Improving a minibinder against a DUF2262 protein

The target was a DUF2262 domain-containing protein from an uncultured Acetatifactor species.

Target sequence: MSILELFRRKPQPLTINVPLGTFTLQNPKKDNSYEGSIKWLDTEALVDLDADSTDSRTADKALASLHKIVEETARWDRRLREYAAEEMSDEDGKVEIWEGDEDSDGDCSYITKEKFISRLSMGFIHIKNNGDVVFYYDMDEMFTDHSLEIRANVSGEILFAGICG

Starting binder sequence: GVTLDDVIEAEEKFMQAKENFLKARADLKENGGKDPDLLQAKGEKQKLKYKLYVYWDKAKDNAQ

Folding the sequences together gives this model.
């Protein structure tokens, strides 16, 4: 069997190594995705790249979407934060929060949009194989241990923001 | 694909990691010093939380 014939079969790789990072295949029978991390501004975000299909052992589509996102990381980060703050604020521009740690119900108070935005940190990005992207921000316990979920697409449209958990 | 049983297993793993983190934090407070494992326990808890979120999302897609 020639080396070219092995390439034509293209077994799913255990890792994908690119300048952005290293992504490792998870359980292909269950979630068929690659997990890794990237630099996101001054922090590090976990990333999950869906495989190109349920039977595929490549993640070219999700990786292409990730490359498009990271070309404009600061613009994405600003737009995501601003969208979530607008969705979470009341008519007075205040965000109702329920501050507390992992084992509390939280205490109700109100903060400005600007303070809400400043307390977010990018935690996790789930990149699907169809151009859809889900961003998860840590919320500095503003809603106990819940996270902020923002659904978007690589064309730049932001479709939903809400509390996850 | 991701099944309901997979989601339940992911939730159990996340809850165990959360318990480990809460114990590490409590131990640090009681002993009055830095727990070198507290940051690692928080990281593991967050990673499993995100895995749970992905499994829920994939399970919803399968129910369409």

All structures and all changes in binding described here came from computation, not from measurement.

The first variant carried the swaps E19→A, N31→Q and D35→S, and predicted binding was essentially unchanged. None of these binder positions, two in the first helix and one in a loop, made steady contact with the target before or after. The starting design remained the baseline.

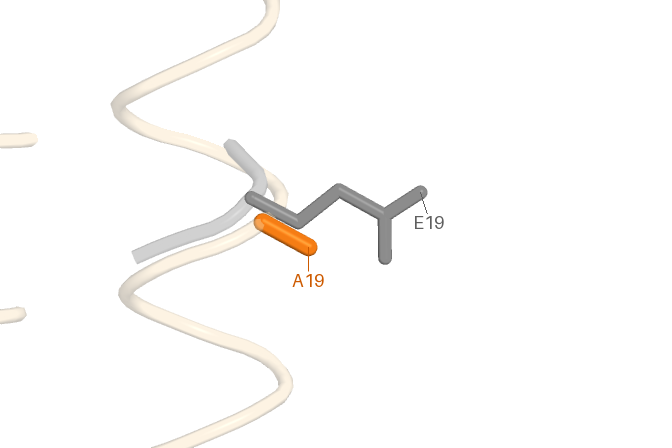
The E19→A swap, with no target residue near enough to draw; in close-ups the old side chain is gray, the new one orange and target residues blue. In every panel, a dashed line is a polar contact in that particular model; the discussion ignores those that don't recur across predictions.

Y53→Q and K58→R, both in the second helix, gave a poorer predicted binder. Y53 had rested against target Y136, S147, C164 and G165 and hydrogen-bonded to the C164 backbone, whereas glutamine reached only Y136. R58 gave up a hydrogen bond to target D31 but added one to S33 and a salt bridge to D48. Those gains apparently could not offset the losses, including the ring's broad contact, and both swaps were dropped.

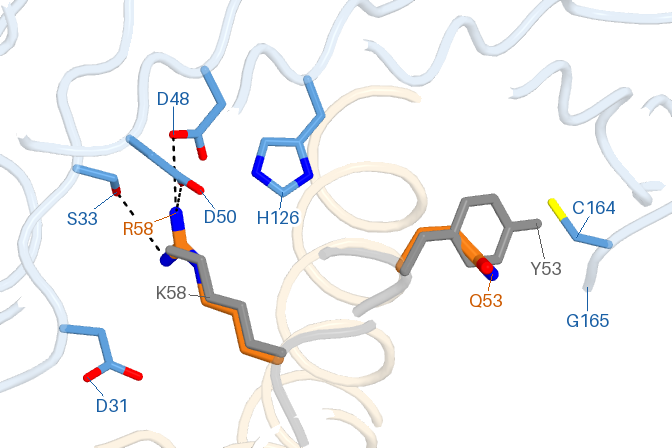
K58→R and Y53→Q near target D31, S33, D48, D50, C164 and G165.

With K45→R, Y50→W and Y53→H, predicted binding stayed about level. Position 45 switched its salt bridge from target E102 to E141. Tryptophan kept the tyrosine's contacts with target G123, F124 and Y136, exchanging L46 for D138 and a hydrogen bond to S147. H53 still lay against target Y136, C164 and G165. Both ring sites seemed to tolerate other rings, but the baseline stood.

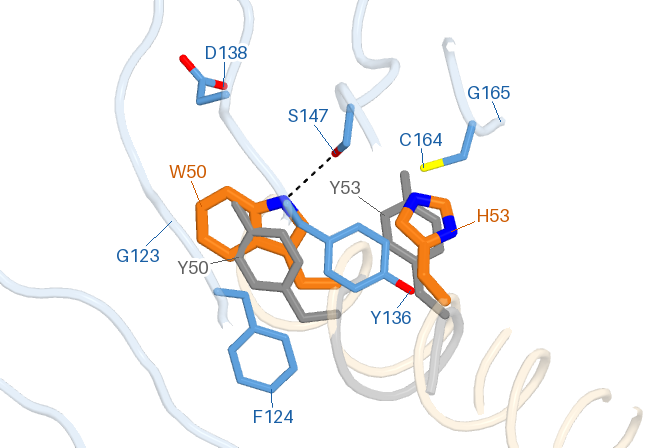
Y50→W and Y53→H among target G123, F124, Y136, D138, S147, C164 and G165.

Pairing Y55→I with K58→Q was predicted to diminish binding. Y55 had leaned on target D31, while K58 had bonded to that residue's backbone and formed a salt bridge with target D50. The replacements only grazed this acidic patch, probably because isoleucine is shorter and glutamine uncharged. Neither was kept.

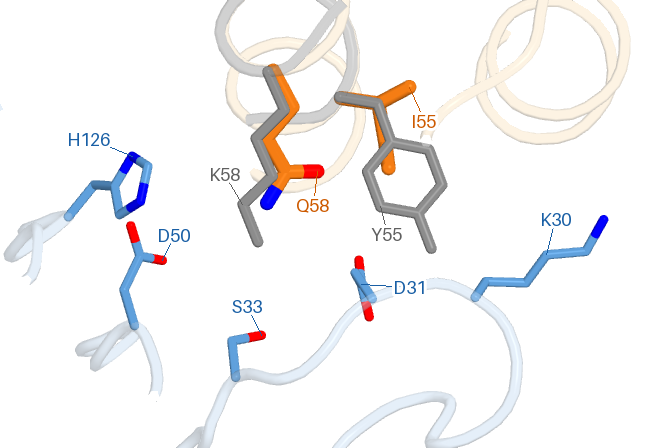
K58→Q and Y55→I beside target K30, D31, S33 and D50.

Next came Y50→L, Y55→H and K58→L, for which predicted binding was much weaker. The swaps removed the ring lying on target L46, G123, F124 and Y136, shrank the one against target D31 and eliminated the charge facing target D50. The variant could not be placed reliably on the target, so no new contacts could explain its rejection.

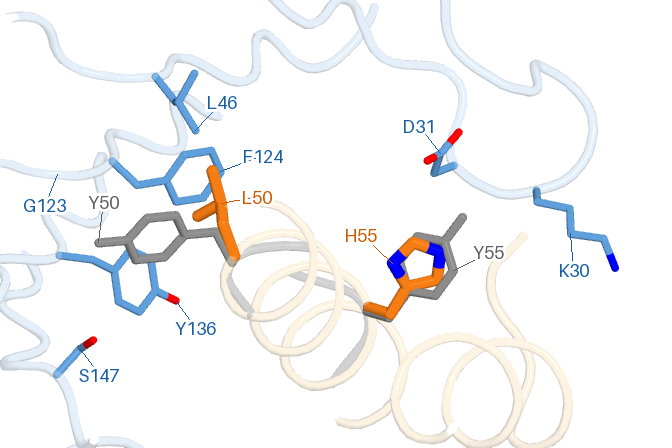
Y50→L and Y55→H, with the variant laid onto the earlier design's pose, near target D31, L46, F124 and Y136.

K29→R, L48→R and V54→Y produced a better predicted binder. Valine 54, in the second helix, had touched only target F124 and H126. Tyrosine kept both, extended to target D31, S33 and D48, and hydrogen-bonded to S33. A large ring with a polar tip suits such a mix of aromatic and polar neighbors. R29 merely brushed target D101 and R48 made no steady contact, so Y54 was the likeliest contributor, though it was not tested alone. All three swaps entered the baseline.

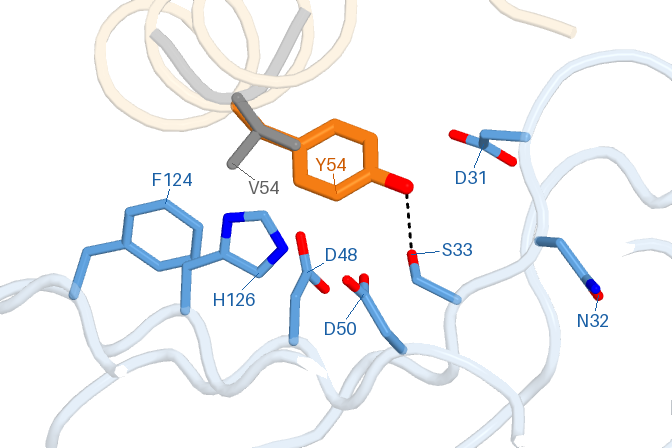
V54→Y among target D31, S33, D48, F124 and H126.

Predicted binding became far weaker with R25→Q and Y50→F. Phenylalanine kept the tyrosine's contacts with target G123, F124 and Y136. In the first helix, however, R25 had formed salt bridges with the target's acidic loop at D101, E102 and D103, and neutral glutamine held none of them. Binder K18 and K45 also lost contacts with target E102. The missing charge was the more plausible cause, and the variant was set aside.

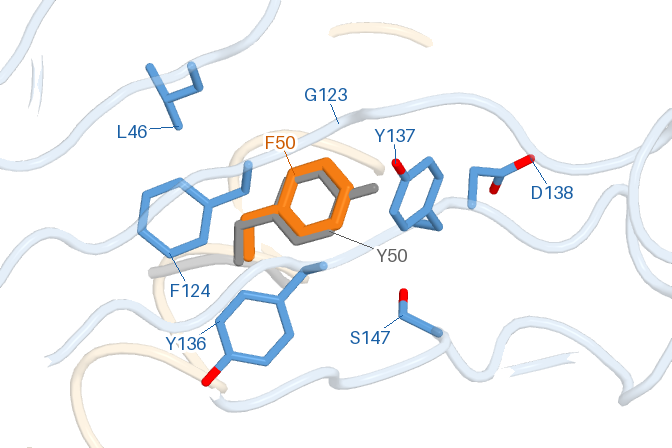
Y50→F beside target G123, F124, Y136 and D138.

The combination of K51→Y and Y54→P was predicted to diminish binding sharply. Y51 spread over target E35, L46, V47, D48 and F124, but gave up the lysine's salt bridges to E35 and D48. P54 lost the hydrogen bond to target S33, and proline also tends to distort a helix because its backbone cannot donate a hydrogen bond. The added contact at 51 did not rescue the pair, and the baseline was retained.

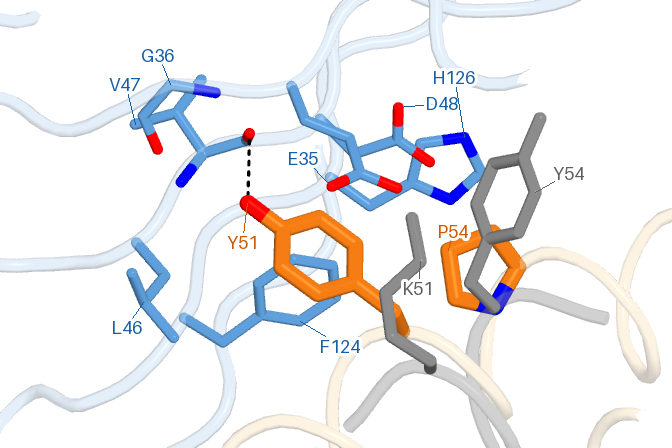
K51→Y and Y54→P near target E35, L46, V47, D48, F124 and H126.

L22→F together with D57→L made a much poorer predicted binder. L22 had only skimmed target E102 and D103, but D57 had formed salt bridges with target K128 and R151. Leucine cannot pair with those positive charges, which may have mattered. With no dependable model of the complex, the two effects could not be separated, and both swaps were discarded.

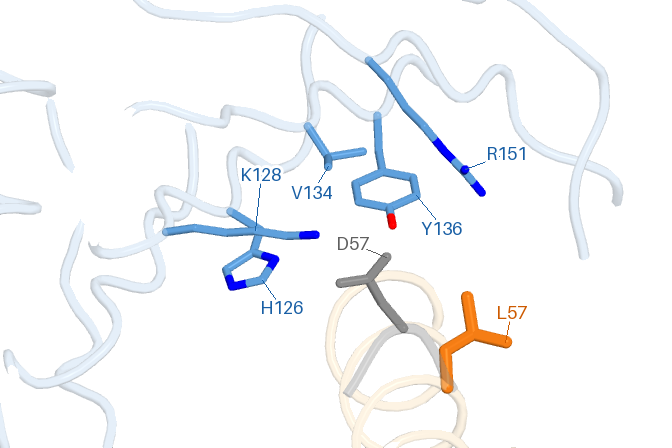
D57→L near target H126, K128, V134, Y136 and R151.

For Y50→M with K58→E, predicted binding was stronger. Methionine kept the contacts with target G123, F124 and Y136 and added Y137, D138 and S147, suggesting that a flexible chain followed this surface better than a rigid ring. The charge reversal at 58 replaced a salt bridge to target D50 with one to target K128. The binder also shifted, so that its K42 paired with target E141 while its K18 let go of target E102 and D145. Neither swap could be credited alone, and both joined the baseline.

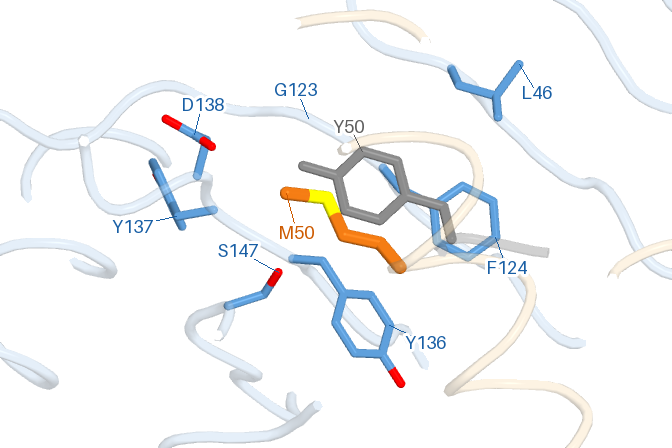
Y50→M against target G123, F124, Y136, Y137, D138 and S147.

A variant with R48→L, K51→V and Y54→H had much weaker predicted binding. In the shifted baseline, R48 and K51 both paired with target E35, and K51 also with target D48. Y54 lay on target F124, H126, K128 and Y136, with a hydrogen bond to H126. Removing two positive charges and shrinking the ring plausibly undid this cluster, although the new complex was too uncertain to interpret. The swaps were rejected.

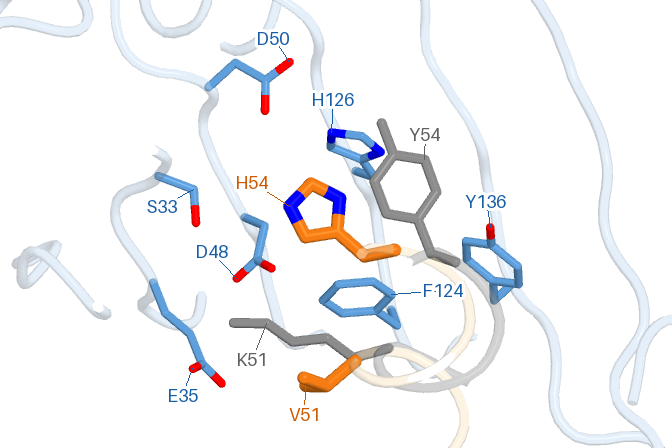
Y54→H and K51→V near target E35, D48, F124, H126 and Y136.

T3→A, K47→Q and Y54→L were predicted to diminish binding greatly. Near the binder's N-terminus, alanine lost the threonine's hydrogen bond to target K30. Q47 bonded to target E35 instead of the E44 backbone and no longer touched G123. L54 reached only target D48 and H126, leaving the aromatic F124 and Y136 and forming no hydrogen bond. The binder moved on the target, and none of these swaps was carried forward.

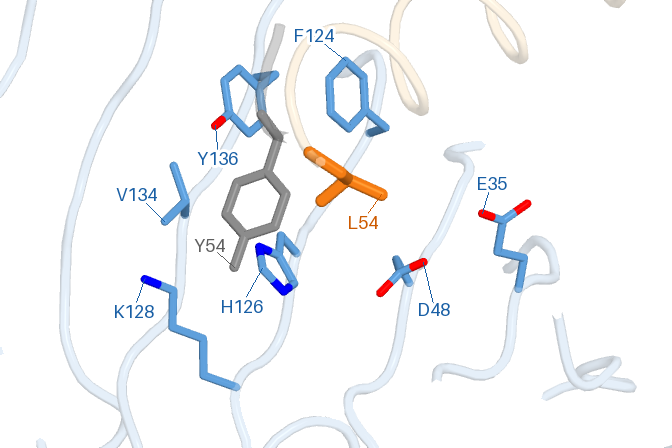
Y54→L among target D48, F124, H126, K128 and Y136.

Y53→F and A63→Y were predicted to boost binding. Phenylalanine stayed against target Y136 and C164 and added G165, so the ring seemed to matter here more than the hydroxyl. Position 63, near the binder's C-terminus, made no steady contact either way. Elsewhere, binder F14 settled on target G165 and binder K18 regained its salt bridge to target D145. These modest changes only partly explained the gain, and the variant became the baseline.

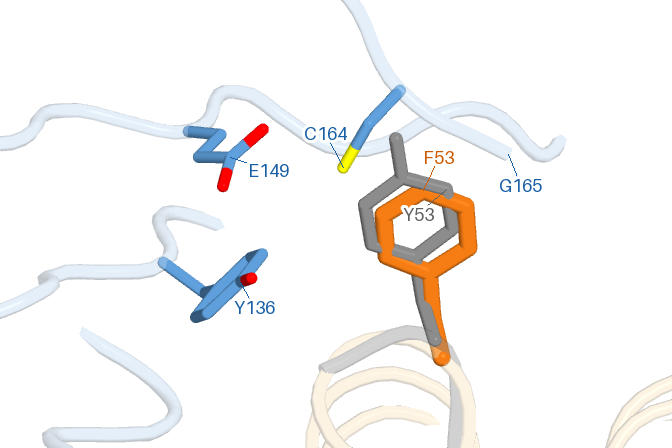
Y53→F beside target Y136, E149, C164 and G165.

R29→K and M50→Y, both returns to starting residues, yielded a far poorer predicted binder. R29 by now bridged target D101 and E141, whereas lysine, despite its equal charge, held neither. Y50 touched target L46 but lost Y137, D138 and S147. The binder shifted, and its F21 and L22 moved from target D145 to E102 and D103. R29 and M50 may together have supported the newer orientation, and both stayed.

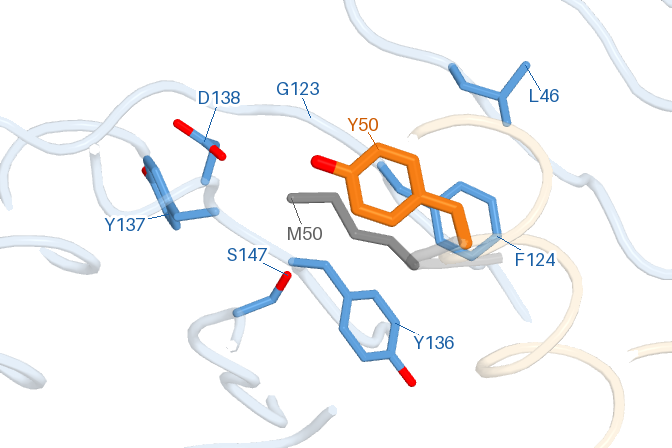
M50→Y near target L46, G123, F124, Y136, Y137, D138 and S147.

Predicted binding was also far weaker for F53→D with Y55→W. Aspartate touched only target G165, abandoning Y136 and C164, as might be expected of a small charged group replacing a ring. Y55 had hydrogen-bonded to target S33 and D48 and rested on H126, but the bulkier tryptophan, which has no hydroxyl, found no steady partner. The binder again shifted, and the swaps were not adopted.

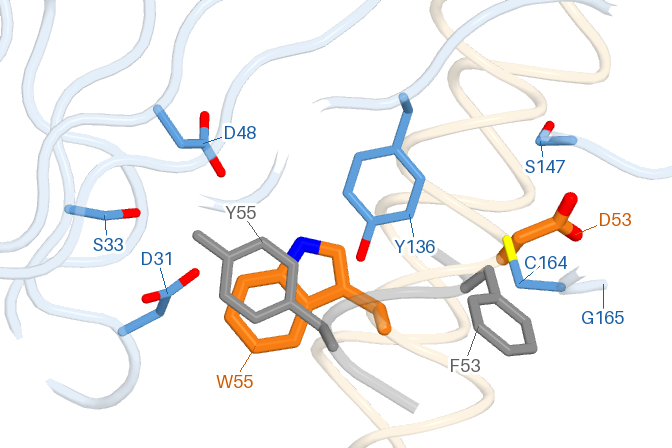
F53→D and Y55→W near target S33, D48, Y136, C164 and G165.

Combining R29→K with Y54→L was predicted to diminish binding severely. Lysine again failed to hold target D101 and E141. Y54 had covered target F124, H126, V134 and Y136, while leucine made only glancing contact with H126, and the binder's first helix slipped off target D145 and G165. Each swap had appeared in an earlier setback, but never alone, so their shares remained unclear. The baseline held.

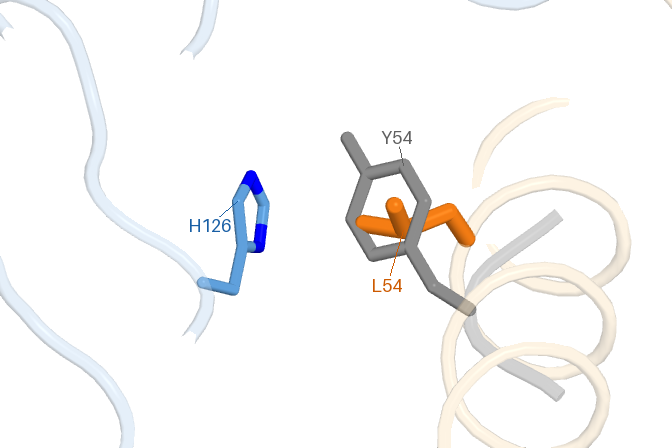
Y54→L beside target H126, with the old binder laid onto the new pose.

R48→A, M50→Y and Y54→L resulted in a much poorer predicted binder. Alanine lost the salt bridge to target E35, Y50 was confined to target L46, G123 and F124, and L54 touched only target D48 and H126. Neither 50 nor 54 now reached target Y136, which may explain why the binder shifted. This variant was discarded too.

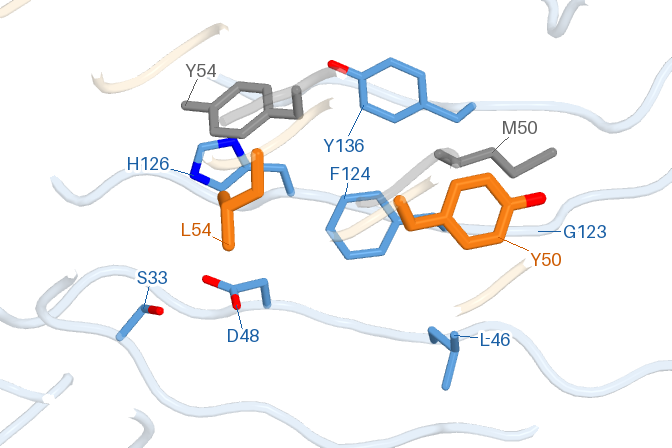
M50→Y and Y54→L among target L46, D48, G123, F124, H126 and Y136.

The best design overall was therefore the baseline carrying K29→R, L48→R, Y50→M, Y53→F, V54→Y, K58→E and A63→Y. Its interface was modelled with confidence, and its predicted binding was far stronger than that of the starting design.

Final binder sequence: GVTLDDVIEAEEKFMQAKENFLKARADLRENGGKDPDLLQAKGEKQKRKMKLFYYWDEAKDNYQ

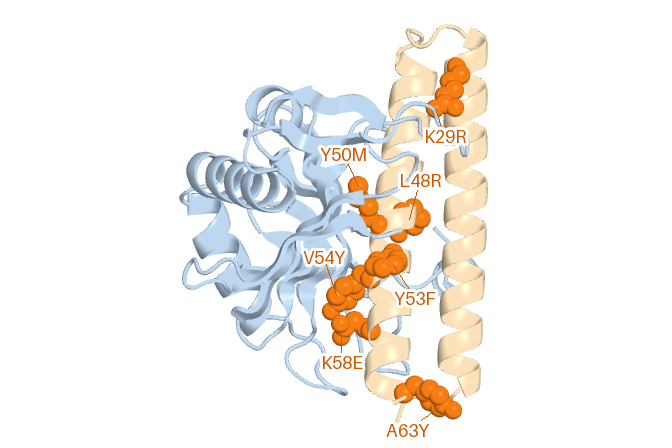
The final complex, with the target pale blue, the binder pale orange and side chains that differ from the start as orange spheres.

For this target, the predictions favor a helix laid across the strands bearing F124, H126 and Y136. On the binder, they favor flexible methionine at 50, an aromatic ring at 53 against target Y136 and C164, and tyrosines at 54 and 55, which combine broad contact with hydrogen bonds. Around that core, they favor complementary charges: binder R48 and K51 toward target E35 and D48, binder D57 and E58 toward target K128 and R151, and arginines at 25 and 29 toward the target's acidic loops.

The predictions argue against leucine or proline at 54, glutamine or aspartate at 53, going back to tyrosine at 50 or lysine at 29, and neutralizing binder positions 25, 48, 51 or 57. Because every variant combined swaps, these preferences are inferences from recurring contacts and outcomes.